# Reading the interface between a minibinder and a Rieske domain

The surface covered by this binder is made mostly of β-strands and belongs to a Rieske domain-containing protein from Thermoleophilia. It offers a hydrophobic patch of isoleucine and leucines, exposed backbone groups, and a neighbouring cluster of charged side chains. The binder is a helical protein of 76 residues.

Target sequence: MSTIGSDRELRLAASALPPAGEIRMVELGRHRIGLFRVGDEVHALADRCPHRGAPLCSAGDVVTGIERRPDGRLELGPAGALVRCPWHKWDFDIASGECVVEPRLRVRRYPVRHDGDDVVVSLDGGLDRP

Starting binder: DIEEEKEKLLKKLKEKYGITKNQVYSLVNDIAKFGEKDFEEIKKLHVKIYGLKDEEKAFKAMDEIFKYGLPIFLNQ

All structures and binding outcomes here come from computation, not measurement.

Binder helix 2 runs past target Arg84, Lys89 and Asp91, while helix 3 lies against target Ile66, Leu74 and Leu76. Each variant is built on, and compared with, the best design so far, called the parent sequence. Substitutions carry forward only where stated.

## The hydrophobic patch and its borders

The first variant has alanine in place of Glu41, threonine in place of Ile42 and glutamine in place of Leu45. All three original residues touch target Leu74, Glu41 also hydrogen-bonding to its backbone. The substitutions presumably make the binder inferior to the parent sequence in predicted binding. Ala41 and Thr42 only graze the patch, and Gln45 bonds to that backbone but loses target Leu76. Thinner hydrophobic coverage is a likely cause.

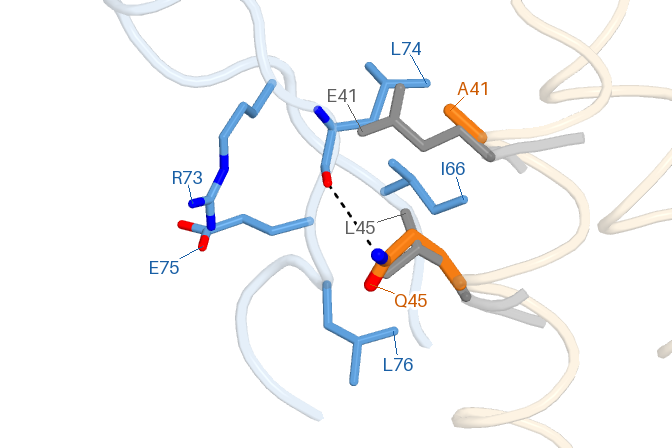
Substitutions at Leu45 and Glu41 (old side chains gray, new orange) beside target Ile66, Leu74 and Leu76 (blue). Here and below, any dashes link polar atoms that lie close in one sampled model; the discussion ignores those that don't recur across predictions.

Next come glutamine in place of Asn22, tyrosine in place of Asp38 and leucine in place of Glu41. The originals bond to target Arg84, Arg68 and Leu74, respectively. This variant is predicted to be a far weaker binder than the parent. It cannot be placed reliably on the target; losing the Glu41 hydrogen bond may contribute.

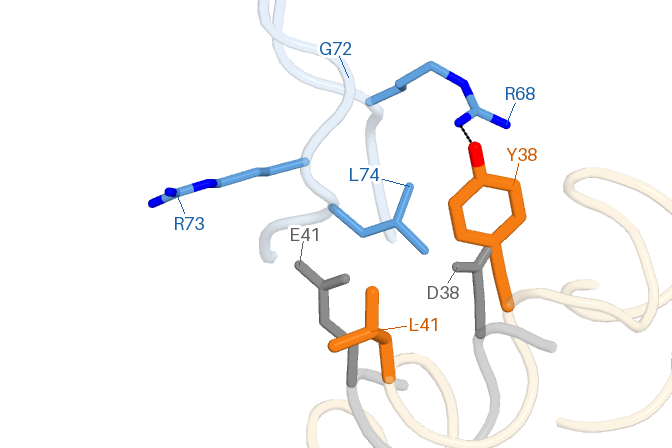
Tyrosine at 38 and leucine at 41 near target Arg68 and Leu74.

Consider glutamate in place of Lys33, which rests on target Val100, with tyrosine in place of His46, which grazes target Ile66. Relative to the parent, this pair is expected to bind far worse. No dependable complex emerges, so the charge reversal is only a suspect.

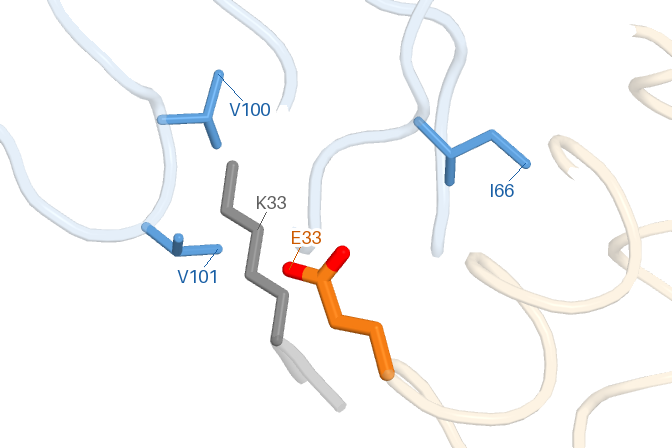
Glutamate at 33 near target Ile66, Val100 and Val101.

Now put aspartate in place of Asn29, methionine in place of Asp30 and leucine in place of Ile49. Asn29 hydrogen-bonds to target Asp91 and the backbone of target Lys89; the others touch target Ile66 and Leu76, respectively. Modelled binding is far inferior to the parent's, with no settled placement. Aspartate lacks asparagine's hydrogen-bond donor and might repel target Asp91.

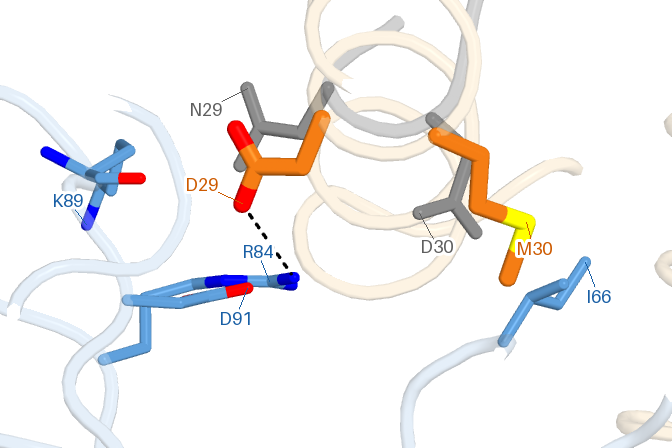
Aspartate at 29 and methionine at 30 near target Ile66, Lys89 and Asp91.

Another variant combines tyrosine in place of Asp38 with leucine in place of both His46 and Ile49. Asp38 forms a salt bridge with target Arg68, while the others border the patch. The result is a far stronger predicted binder and becomes the parent sequence. Tyr38 hydrogen-bonds to target Arg68 and lies against both it and target Leu74. Leu49 keeps the contact with target Leu76, and Leu46 has no persistent partner. A ring that adds packing while keeping a polar bond plausibly helps, although its share is not isolated and it did not rescue the earlier combination.

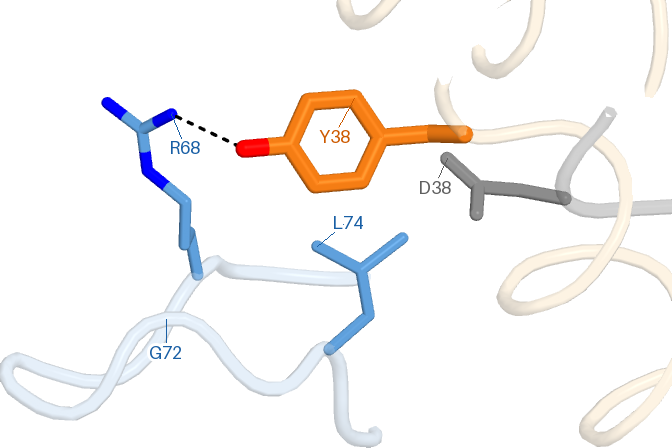
Tyrosine at 38 beside target Arg68 and Leu74.

Take histidine in place of Phe34, which covers target Ile66, Glu67 and Leu74, and glutamine in place of Phe73, which brushes target His88 and Trp90. Relative to the new parent, these are predicted to bind far worse. The binding geometry becomes uncertain, perhaps because the smaller, more polar histidine suits the patch poorly.

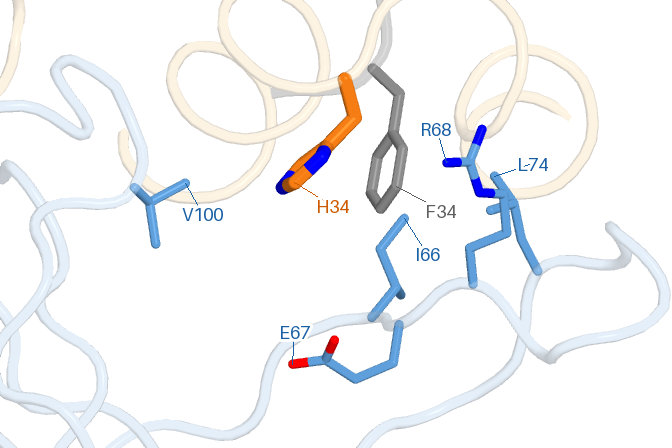
Histidine at 34, overlaid on the parent's pose, near target Ile66, Glu67 and Leu74.

The next variant has aspartate in place of Ser26, a hydrogen-bond partner of target Arg84, and tyrosine in place of Leu49, which touches target Leu76. These make the binder far inferior in computed binding. No reliable complex explains why, but a possible salt bridge is evidently not enough, and tyrosine may be too bulky.

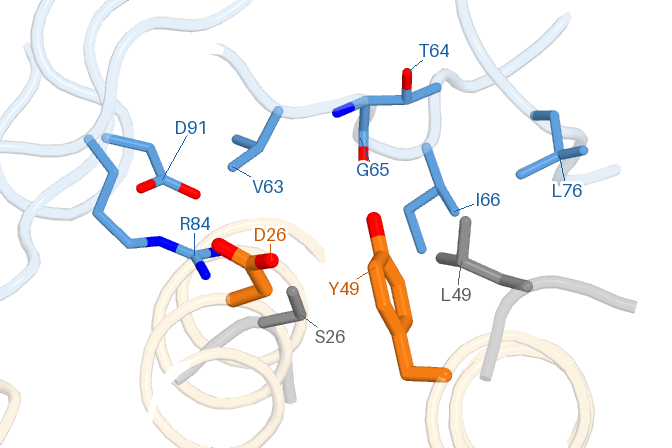
Tyrosine at 49 and aspartate at 26, overlaid on the parent's pose, near target Leu76 and Arg84.

Now try leucine in place of Ala32, valine in place of Leu45 and glutamine in place of Leu49. Ala32 meets target Val101, and both original leucines cover the patch. This variant is modelled as a far weaker binder, without a clear docking position. Crowding at 32 or lost hydrophobic contact along helix 3 could be responsible.

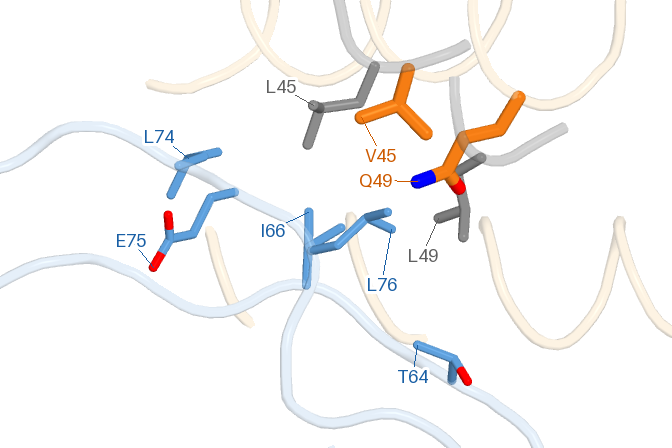
Valine at 45 and glutamine at 49, overlaid on the parent's pose, near target Ile66, Leu74 and Leu76.

Tryptophan in place of both Ser26 and Lys48 comes with isoleucine in place of Leu49. Ser26 bonds to target Arg84; the others touch target Leu76. Relative to the parent, the variant is expected to bind far worse, and its placement is unresolved. Since the starting binder accommodates Ile49, the large tryptophans are likelier culprits.

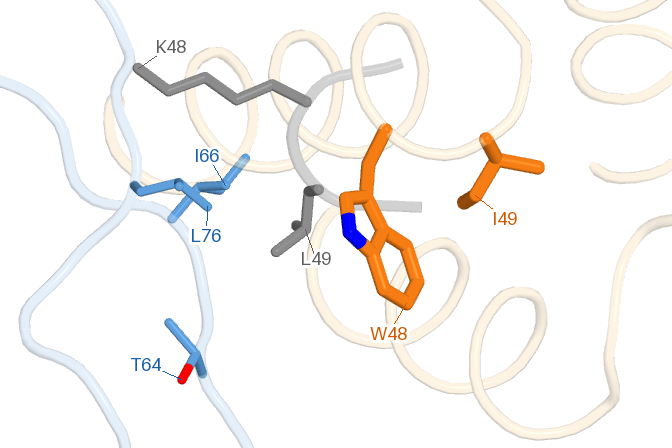
Isoleucine at 49 and tryptophan at 48, overlaid on the parent's pose, near target Thr64 and Leu76.

## Helix 2 and the strand edges

Consider serine in place of both Asn22, which makes a backbone hydrogen bond with target Arg84, and Asp30, which rests against target Ile66. These make the binder superior in predicted binding, and both carry forward. Ser22 keeps the backbone bond, Ser30 only brushes target Ile66, and Asn29 loses a hydrogen bond to target Asp91. The contacts do not explain the gain, though removing a charge beside a hydrophobic residue may help.

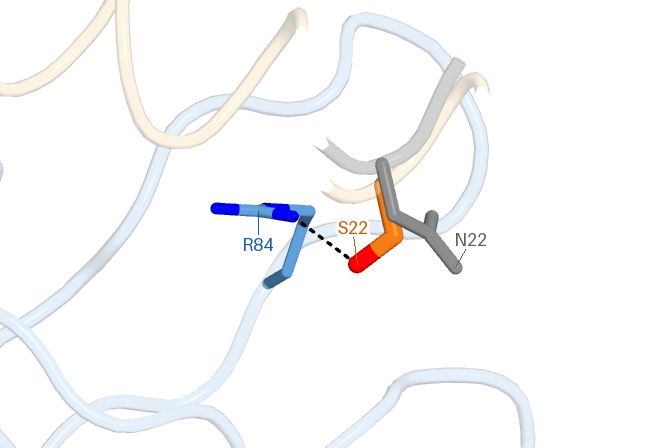
Serine at 22 beside target Arg84.

Next is tyrosine in place of both Ser30, near target Ile66, and Glu41, bonded to the backbone of target Leu74. This variant is a far weaker predicted binder. Tyr30 meets target Ile66 and Tyr41 spreads over target Gly72 to Leu74, but the hydrogen bonds from positions 33 and 41 to the target backbone disappear. Added packing apparently fails to compensate.

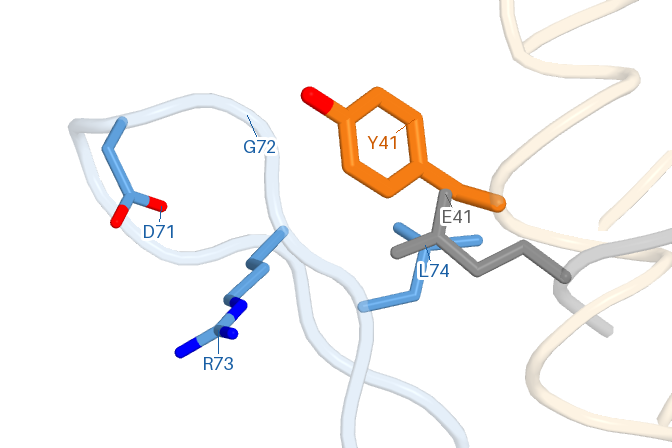
Tyrosine at 41 beside target Gly72, Arg73 and Leu74.

## The periphery

Put lysine in place of both Gly51 and Phe66, neither of which consistently touches the target. Relative to the parent, the pair is predicted to bind better, and it is kept. The lysines make no lasting contact either, but near the C-terminus binder Leu74 gains packing and a backbone hydrogen bond with target Trp90, and binder Asn75 meets target His88. The effect is presumably indirect, perhaps a shift in how the last helix sits.

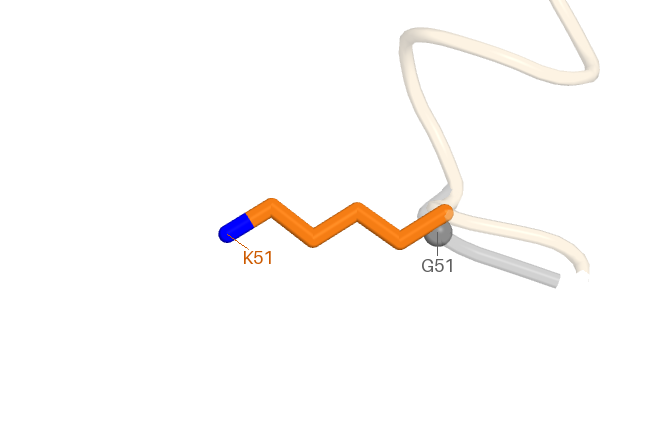
Lysine at 51, with no target residue close enough to draw.

Lysine in place of both Thr20 and Pro71, with glutamate in place of Lys44, again changes residues without regular target partners. Computed binding is inferior to the parent's. The new residues also stay clear, but Lys48 loses target Leu76, and Asn29 trades its packing and backbone bond with target Asp91 for a side-chain bond. How the substitutions cause this is unclear.

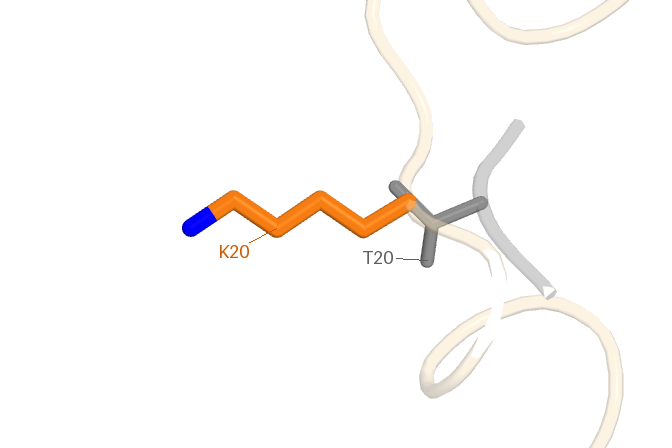
Lysine at 20, with no target residue nearby.

Now take glutamate in place of Lys21 and glycine in place of Ala61, both lacking stable target contacts in the parent. This variant is about the same in predicted binding and is not kept. Glu21 only grazes target Lys89, and the C-terminal contacts with target His88 and Trp90 vanish. A more favorable charge might offset that loss, or those contacts may matter little.

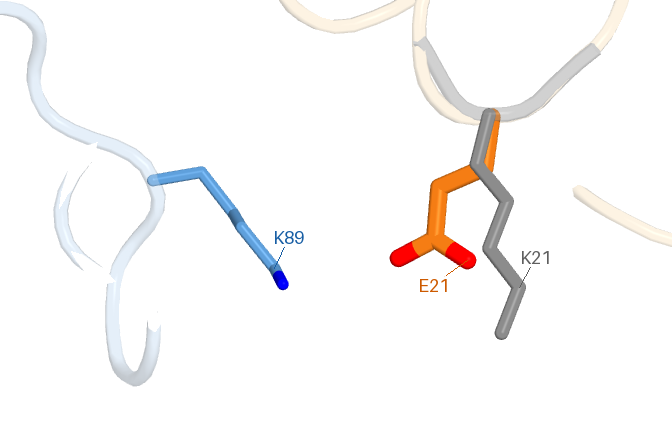
Glutamate at 21 near target Lys89.

Isoleucine in place of Lys12 and asparagine in place of Tyr68 also alter binder positions outside the contact surface. Relative to the parent, they are expected to bind worse. Neither engages the target, the same C-terminal contacts are lost, and binder Lys21 approaches the like-charged target Lys89. Altered packing within the binder is one possible cause.

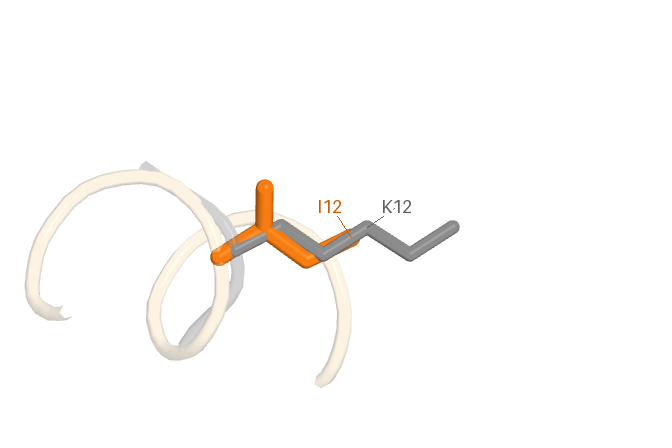
Isoleucine at 12, with no target residue within drawing range.

## The hydrogen-bonding positions

Consider tyrosine in place of Ser26, aspartate in place of Asn29 and isoleucine in place of Glu41. Ser26 bonds to target Arg84, Asn29 to the target backbone at Lys89 and Asp91, and Glu41 to that at Leu74. These make the binder far inferior in modelled binding, leaving no trustworthy complex. Disturbing three polar anchors together is a plausible reason.

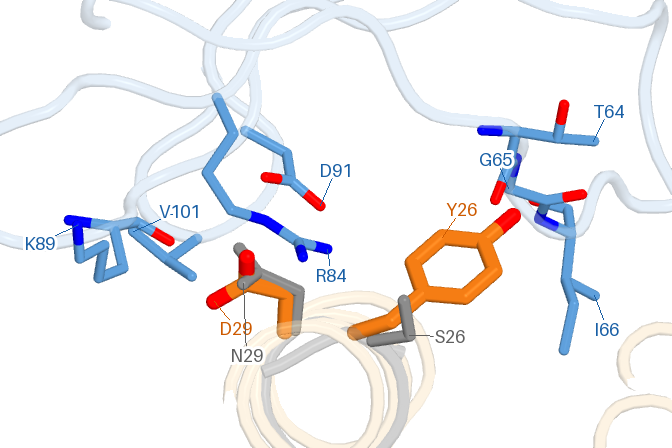
Aspartate at 29 and tyrosine at 26, overlaid on the parent's pose, near target Arg84, Lys89 and Asp91.

## The whole interface

The best design carries Ser22, Ser30, Tyr38, Leu46, Leu49, Lys51 and Lys66. It is predicted to bind far better than the start, with a confidently modelled interface.

Final binder: DIEEEKEKLLKKLKEKYGITKSQVYSLVNSIAKFGEKYFEEIKKLLVKLYKLKDEEKAFKAMDEIKKYGLPIFLNQ

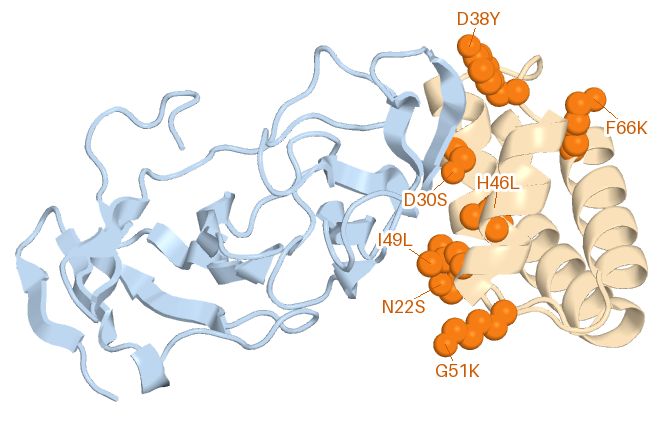
The final complex, with the target pale blue, the binder pale orange and side chains that differ from the start as orange spheres.

Because substitutions always come in groups here, lessons about single positions are inferences. The predictions favor hydrophobic cover for target Ile66, Leu74 and Leu76, supplied by binder Phe34, Ile42 and leucines at 45, 46 and 49, with Tyr38 reaching target Arg68. Around that core they favor hydrogen bonds: a small Ser26 for target Arg84, and Asn29, Lys33 and Glu41 for the target backbone. Small residues suit binder positions 30 and 32.

They disfavor shorter or more polar replacements in the hydrophobic core, bulk at binder positions 26, 30 and 32, new negative charges at 26, 29 and 33, and giving up the Glu41 hydrogen bond for extra packing.